Client: The site on my target, an HPt domain-containing protein from Alteromonas, has a methionine sitting in a loop between helices. I start from a 64-residue minibinder.

Target: MSDDVLANAEPSELSAKPEKEPNQRLNALSDEYWQKDDAIERIMGDKALFTRVCDLYSQNAPEKFKLLEKAVEGQDFTQVQVLSLKLKGMSADIGAVQLQKEFEALWELSKVADWVKVKAQLPSIGDDLNTFLELLEVA

Starting binder: VRELRELLARLRAAVERGDDDEVRRLFYEAVSVFERSSNNDDDDEAVDLFFAIISLFRNYYSRQ

Here is the predicted structure of the unmutated complex.
């Protein structure tokens, strides 16, 4: 039961009217990083619940990422896989599609024990996580 | 935490049966159980279970 029909994550509706000019890159990054409306819809449009789930993500994802970094440093293959999947799922739940893809890629690399690539990807994923947390704070 | 584990198991079974009404009922029951105690926010297992419940519902709903 691993198939996720989110394969049609079509972004078109979210960018219907936002601004452009100097903030156009920020708006485009926001749409790319966060498919907020799609995520809300998948929990029956419950915005209050969605806000609550985002708060929990902000409270817990940084700690799980620290544990992931420690697991990579210690070459704990099983823990890297477990934490990568958890962070992927949490990111998908709130529509953090860039992070979802990044944690999935990390999980795939951990399955073949490519420690060089796993270690190489962590700094950029950490940067993206921090950027996303800032987006959650502003939203 | 034990109640959340039980609800996740029941939710999985309802999803497997395709019982839409039971899936929605169990989902919101699980939300209610999680929110009854502020201690759950700081309980790693409770948070993990809650996100697993959200993910299961999200995946089921996206099939609809």
């Amino acid at each position: 039961m691993s198939d996720d029909v989110l394969a049609n994550a079509e972004p078109s509706e979210l960018s219907a009217k936002p601004e452009k000019e100097p903030n156009q890159r920020l708006n485009a990054l926001s749409d790319e990083y966060w498919q907020k409306d799609d995520a809300i819809e998948r929990i029956m449009g419950d915005k209050a619940l969605f806000t609550r789930v985002c708060d929990l993500y902000s409270q817990n994802a940084p700690e799980k990422f620290k544990l992931l970094e420690k697991a990579v440093e210690g070459q704990d293959f099983t823990q890297v896989q477990v934490l990568s999947l958890k962070l992927k799922g949490m990111s998908a739940d709130i529509g953090a599609v860039q992070l979802q893809k990044e944690f999935e890629a990390l999980w795939e690399l951990s399955k073949v024990a490519d420690w060089v690539k796993v270690k190489a990807q962590l700094p950029s994923i950490g940067d993206d996580l921090n950027t996303f947390l800032e987006l959650l704070e502003v939203a | 935490v034990r109640e959340l584990r039980e609800l996740l198991a029941r939710l999985r079974a309802a999803v497997e049966r395709g019982d839409d009404d039971e899936v929605r009922r169990l989902f919101y029951e699980a939300v209610s159980v999680f929110e009854r105690s502020s201690n759950n926010d700081d309980d790693d297992e409770a948070v993990d279970l809650f996100f697993a419940i959200i993910s299961l519902f999200r995946n089921y709903y996206s099939r609809q």

Consultant: That is target Met44, which the binder's second and fourth helices both reach. Every structure and binding effect I describe comes from a prediction model, not a laboratory test.

Client: What happens with Y61M and S62A in the binder's fourth helix?

Consultant: The pair is a predicted gain and becomes the template, our best design so far. Binder Tyr61 rests against target Glu41 and Arg42, whereas Met61 only grazes Arg42. Ala62, however, packs against that arginine, which Ser62 hardly reaches. Neither substitution can take the credit alone.

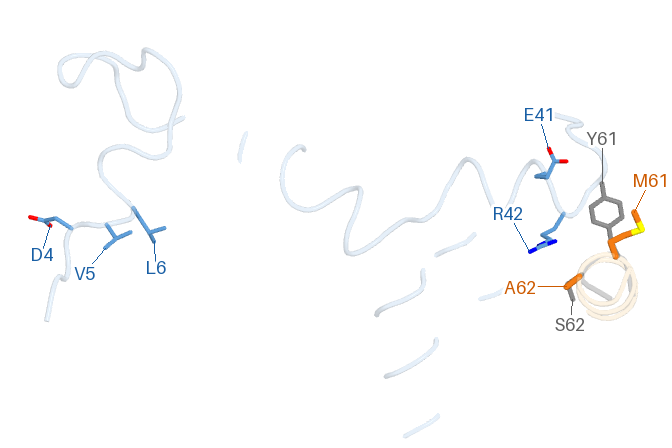
Y61M and S62A near target Glu41 and Arg42, with old side chains gray, new ones orange and target residues blue. Only one of the repeated predictions is pictured each time, with dashes for its possible hydrogen bonds; some don't hold up in repeat predictions, and the text doesn't count them.

Client: What about E35F, in the second helix?

Consultant: It scores level with the template, which stays. Binder Glu35 forms a salt bridge with target Arg52, while phenylalanine lies against Arg52 and Leu56. Binder Asp41 also loses its bridge to Arg52, so added nonpolar contact may offset the lost charge pairing.

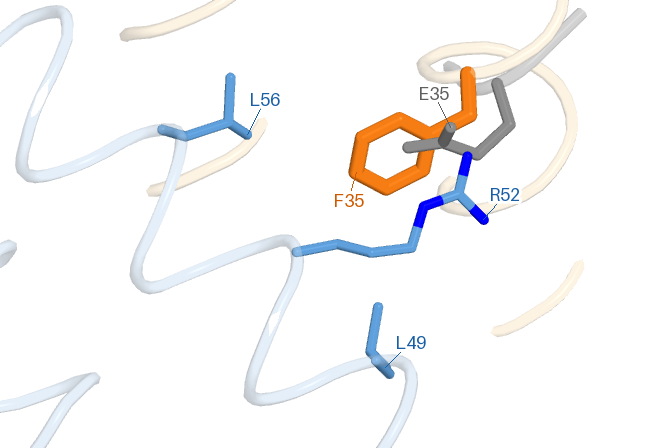
E35F beside target Leu49, Arg52 and Leu56.

Client: And M61I?

Consultant: No change is predicted, so Met61 stays. Either side chain only brushes target Arg42, perhaps leaving little for branching to alter. Binder Phe27 loses contact with target Met44 at no evident cost.

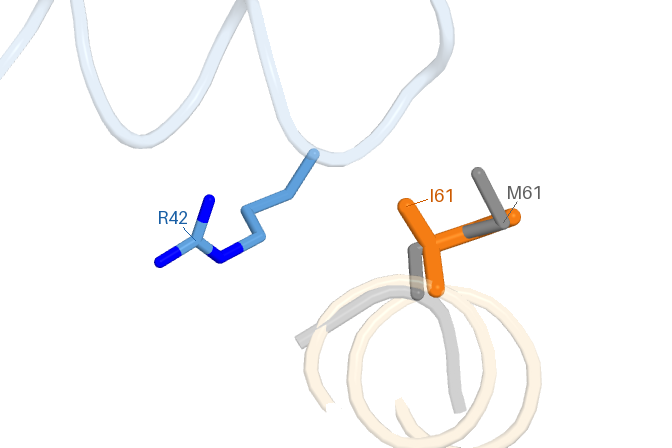
M61I beside target Arg42.

Client: Suppose E35F comes with I54V?

Consultant: The calculation has no preference, and the template stands. Phe35 again reaches target Leu56 at the expense of the Arg52 salt bridges. In the fourth helix, the smaller Val54 touches target Asp93 just as isoleucine does.

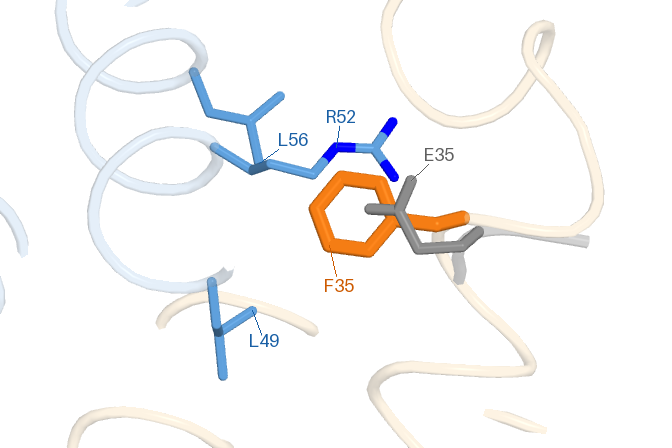
E35F beside target Leu49, Arg52 and Leu56.

Client: How does V33E, in the second helix, fare?

Consultant: This variant is expected to be a stronger binder and becomes the template. Neither valine nor glutamate contacts the target steadily, though binder Phe50 gains packing on target Val53. Glutamate generally suits a helix better than valine, but the contacts don't establish the cause.

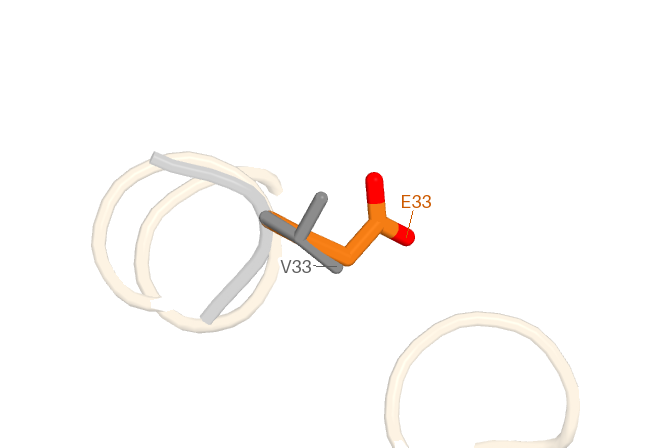
V33E, with no target residue close enough to draw.

Client: What does F57M do in the fourth helix?

Consultant: It scores above the template and is carried forward. Both side chains cover target Ile43 and Met44, but now binder Met61 also reaches Met44, and binder Tyr28 packs against target Asp46. Binder Arg58 no longer sits close to the like charge of target Arg42. Flexible methionine may let its neighbors settle around this loop better than a rigid ring does.

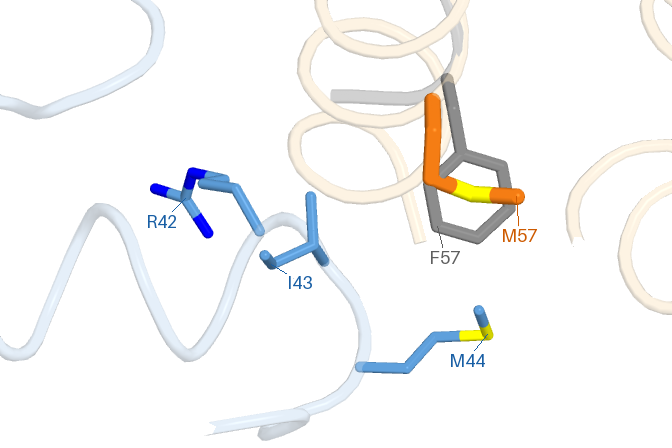
F57M beside target Arg42, Ile43 and Met44.

Client: And F50G, in the same helix?

Consultant: That is a large predicted loss, so Phe50 stays. Its ring covers target Val53 and Leu56, while glycine makes no lasting contact. Binder Phe27 shifts from target Met44 to Ile43, Tyr28 loses its packing on target Asp46, and Asp41 loses its bridge to target Arg52. Glycine probably both leaves a hydrophobic cavity and loosens the helix.

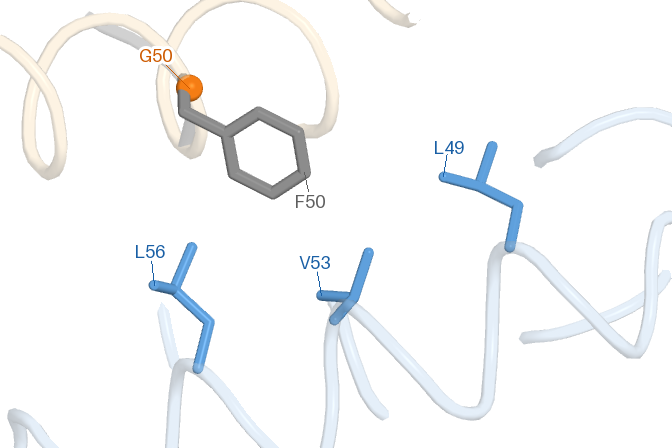
F50G beside target Leu49, Val53 and Leu56.

Client: What about S55Y, a little further along?

Consultant: The calculation disfavors it, and we keep serine. Binder Ser55 hydrogen-bonds to target Asp93; tyrosine spreads over Gly89, Ala92 and Asp93, with a backbone hydrogen bond to the last. Binder Arg58 gains a hydrogen bond to the Ala92 backbone, but loses its Asp93 salt bridge and nears target Arg42. The bulky ring seems to disturb a useful charge arrangement.

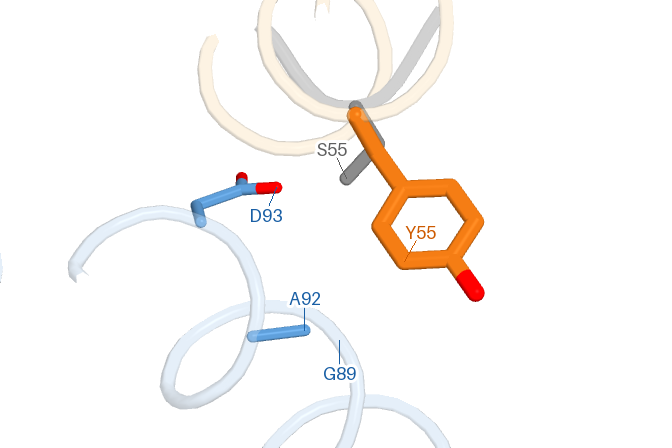
S55Y beside target Gly89, Ala92 and Asp93.

Client: Does E35F behave differently on the current template?

Consultant: It still scores about the same and isn't adopted. Phe35 adds contact with target Leu56, both Glu35's and Asp41's bridges to target Arg52 go, and binder Met57 slips off target Ile43.

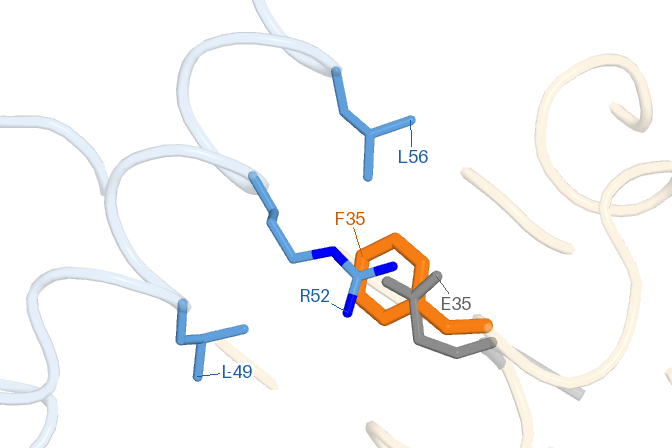
E35F beside target Leu49, Arg52 and Leu56.

Client: How about R12Q with Y28R?

Consultant: Neither gain nor loss is predicted, so the template holds. Binder position 12, in the first helix, has no steady target contact either way. In the second helix, Arg28 keeps Tyr28's contact with target Met44 and replaces its hydrogen bond to Asp46 with a salt bridge, apparently an even trade.

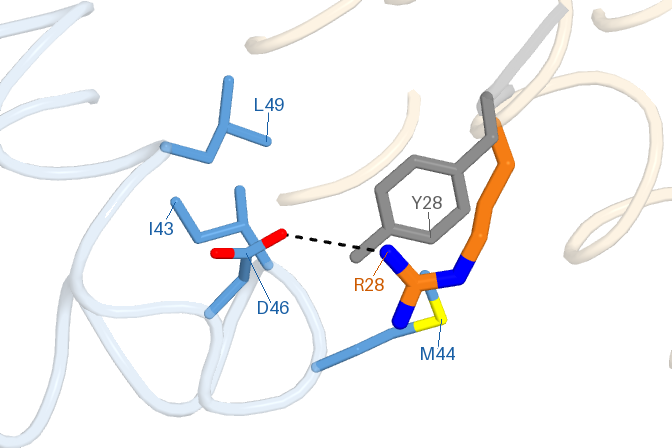
Y28R beside target Ile43, Met44, Asp46 and Leu49.

Client: And R24G with F27H, both in the second helix?

Consultant: This variant is expected to be a weaker binder and is set aside. Gly24 gives up Arg24's packing on target Met44. His27 keeps Phe27's contact with Met44 but loses target Leu49, which binder Phe50 and Ile54 now touch. Thinner nonpolar cover or a looser helix could be responsible, and either substitution might contribute.

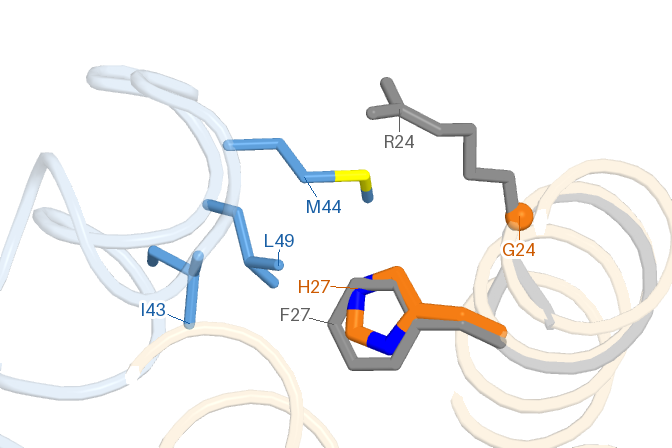
R24G and F27H near target Ile43, Met44 and Leu49.

Client: What comes of F51W, in the fourth helix?

Consultant: It scores below the template, so Phe51 remains. Tryptophan keeps phenylalanine's contacts with target Val53, Leu56, Tyr57 and Met90, adds Asp93 and Ile94, and hydrogen-bonds to Asn60. Yet binder Asp41, Val47 and Asp48 lose their packing on target Leu56, Asn60 and Lys86, respectively. The larger ring may wedge its neighbors away.

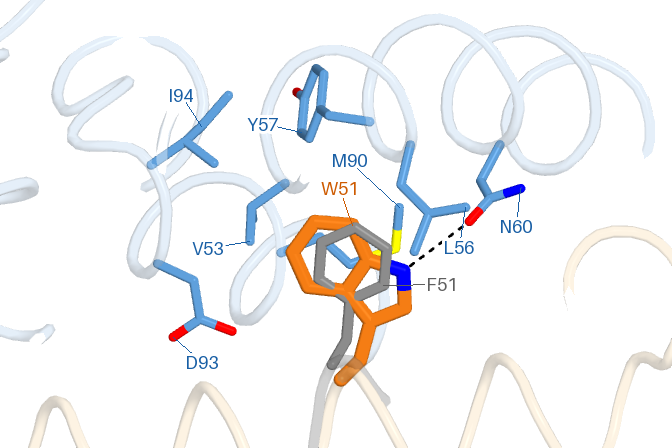
F51W among target Val53, Leu56, Tyr57, Asn60 and Met90.

Client: What if D41E, in the third helix, accompanies I54V?

Consultant: The predicted result is a tie, and neither is kept. Binder Glu41 preserves the salt bridge with target Arg52 but loses Asp41's contact with Leu56. Val54 still touches target Asp93 but, unlike Ile54, misses Val53. Those contacts appear dispensable here.

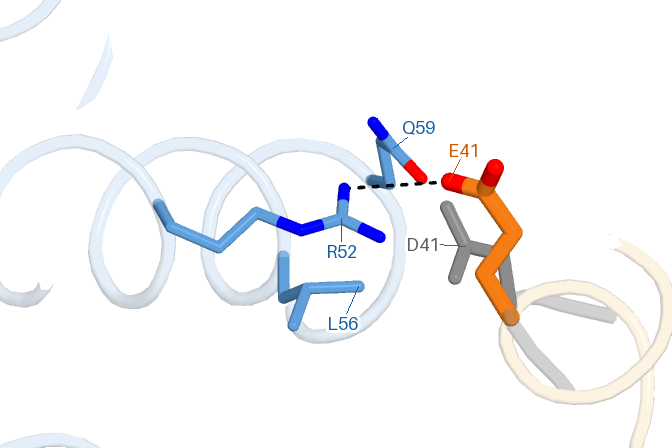
D41E beside target Arg52, Leu56 and Gln59.

Client: And E3R with E35F?

Consultant: They score alongside the template, which is unchanged. Binder position 3, in the first helix, makes no steady target contact with either charge. Phe35 trades its salt bridge for packing on target Leu56, while binder Asp41 loses both that leucine and its Arg52 bridge.

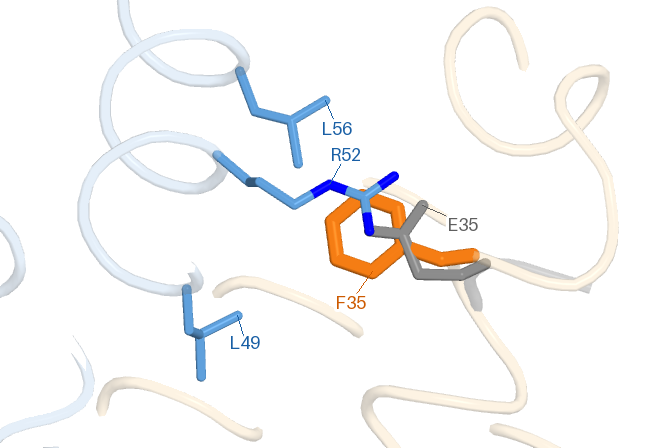
E35F beside target Leu49, Arg52 and Leu56.

Client: How do Y28R and E35F combine?

Consultant: The calculation neither favors nor disfavors them, so we keep the template. Binder Arg28 pairs with target Asp46, and Phe35 lies on target Arg52 and Leu56, with the Arg52 bridges gone. Exchanges that look even elsewhere also look even together.

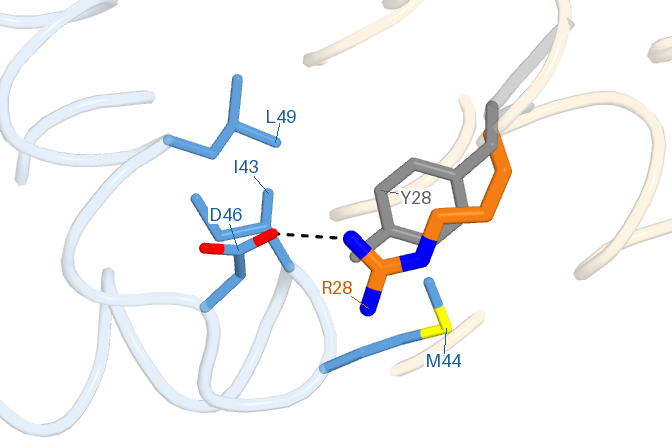
Y28R beside target Ile43, Met44, Asp46 and Leu49.

Client: What about I54V alone?

Consultant: Predicted binding is about the same, and Ile54 stays. Valine retains target Asp93 but loses Val53, and binder Met57 leaves target Ile43. Binder Phe50 and Phe51 still cover Val53, which may explain the tolerance.

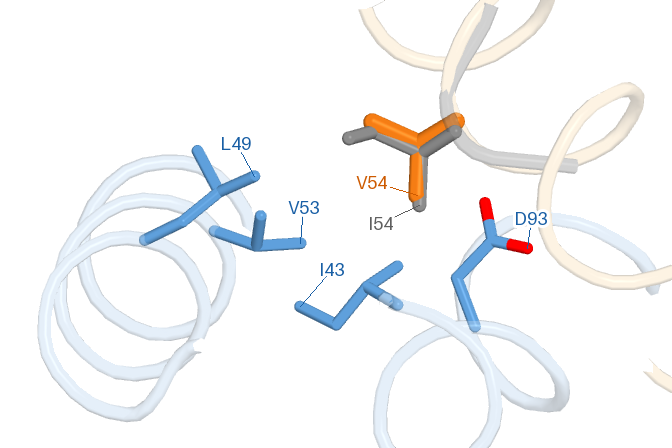
I54V near target Ile43, Leu49, Val53 and Asp93.

Client: And D21R, in the second helix?

Consultant: It scores on a par with the template and isn't taken up. Neither side chain contacts the target steadily, so the charge reversal probably matters little. Binder Met57 again loses target Ile43 without apparent penalty.

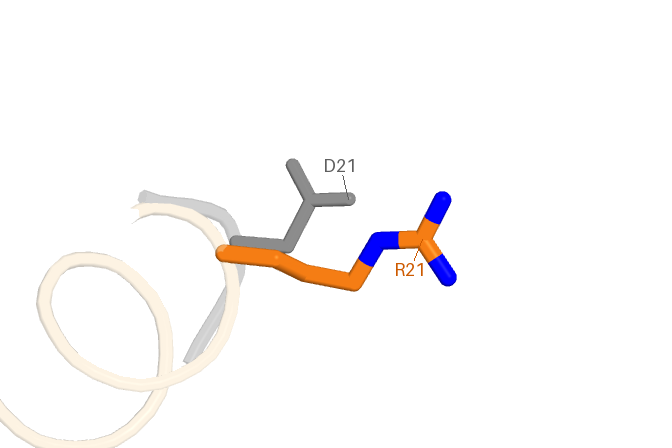
D21R, with no target residue close enough to draw.

Client: Which design comes out best overall?

Consultant: The template carrying V33E, F57M, Y61M and S62A. It is expected to be a far stronger binder than the start, and its interface is predicted with confidence.

Final binder: VRELRELLARLRAAVERGDDDEVRRLFYEAVSEFERSSNNDDDDEAVDLFFAIISLMRNYMARQ

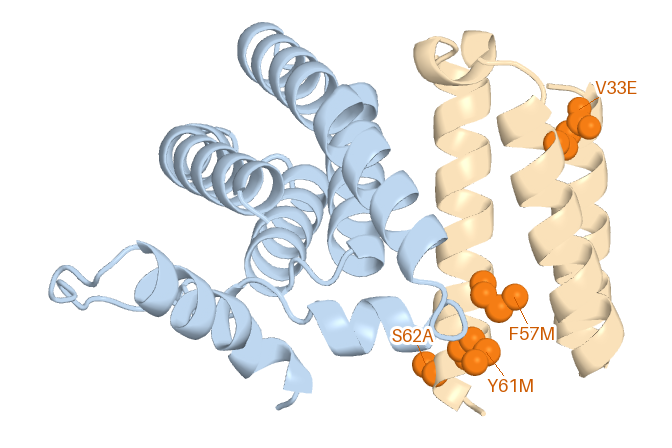
The final complex, with the target pale blue, the binder pale orange and side chains that differ from the start as orange spheres.

Client: So what does this target want from a binder?

Consultant: The predictions favor phenylalanines at binder positions 50 and 51, together covering target Val53, Leu56, Tyr57 and Met90. At the target's Ile43 and Met44, they prefer flexible Met57 to phenylalanine, with binder Arg24 and Phe27 retained against Met44. Binder Met61 and Ala62 are favored as a pair beside target Arg42, as is Glu33 outside the contact surface.

Around that core, the favored design places small, polar Ser55 and positive Arg58 against target Asp93. Binder Asp48 pairs with target Lys64 and Lys86, though no variant tests it. There is latitude for tyrosine or arginine at binder position 28, glutamate or phenylalanine at 35, and isoleucine or valine at 54.

Above all, the predictions argue against stripping position 50 to glycine. They also disfavor combining Gly24 with His27, and bulkier side chains such as Trp51 or Tyr55, which touch more of the target but cost their neighbors contacts.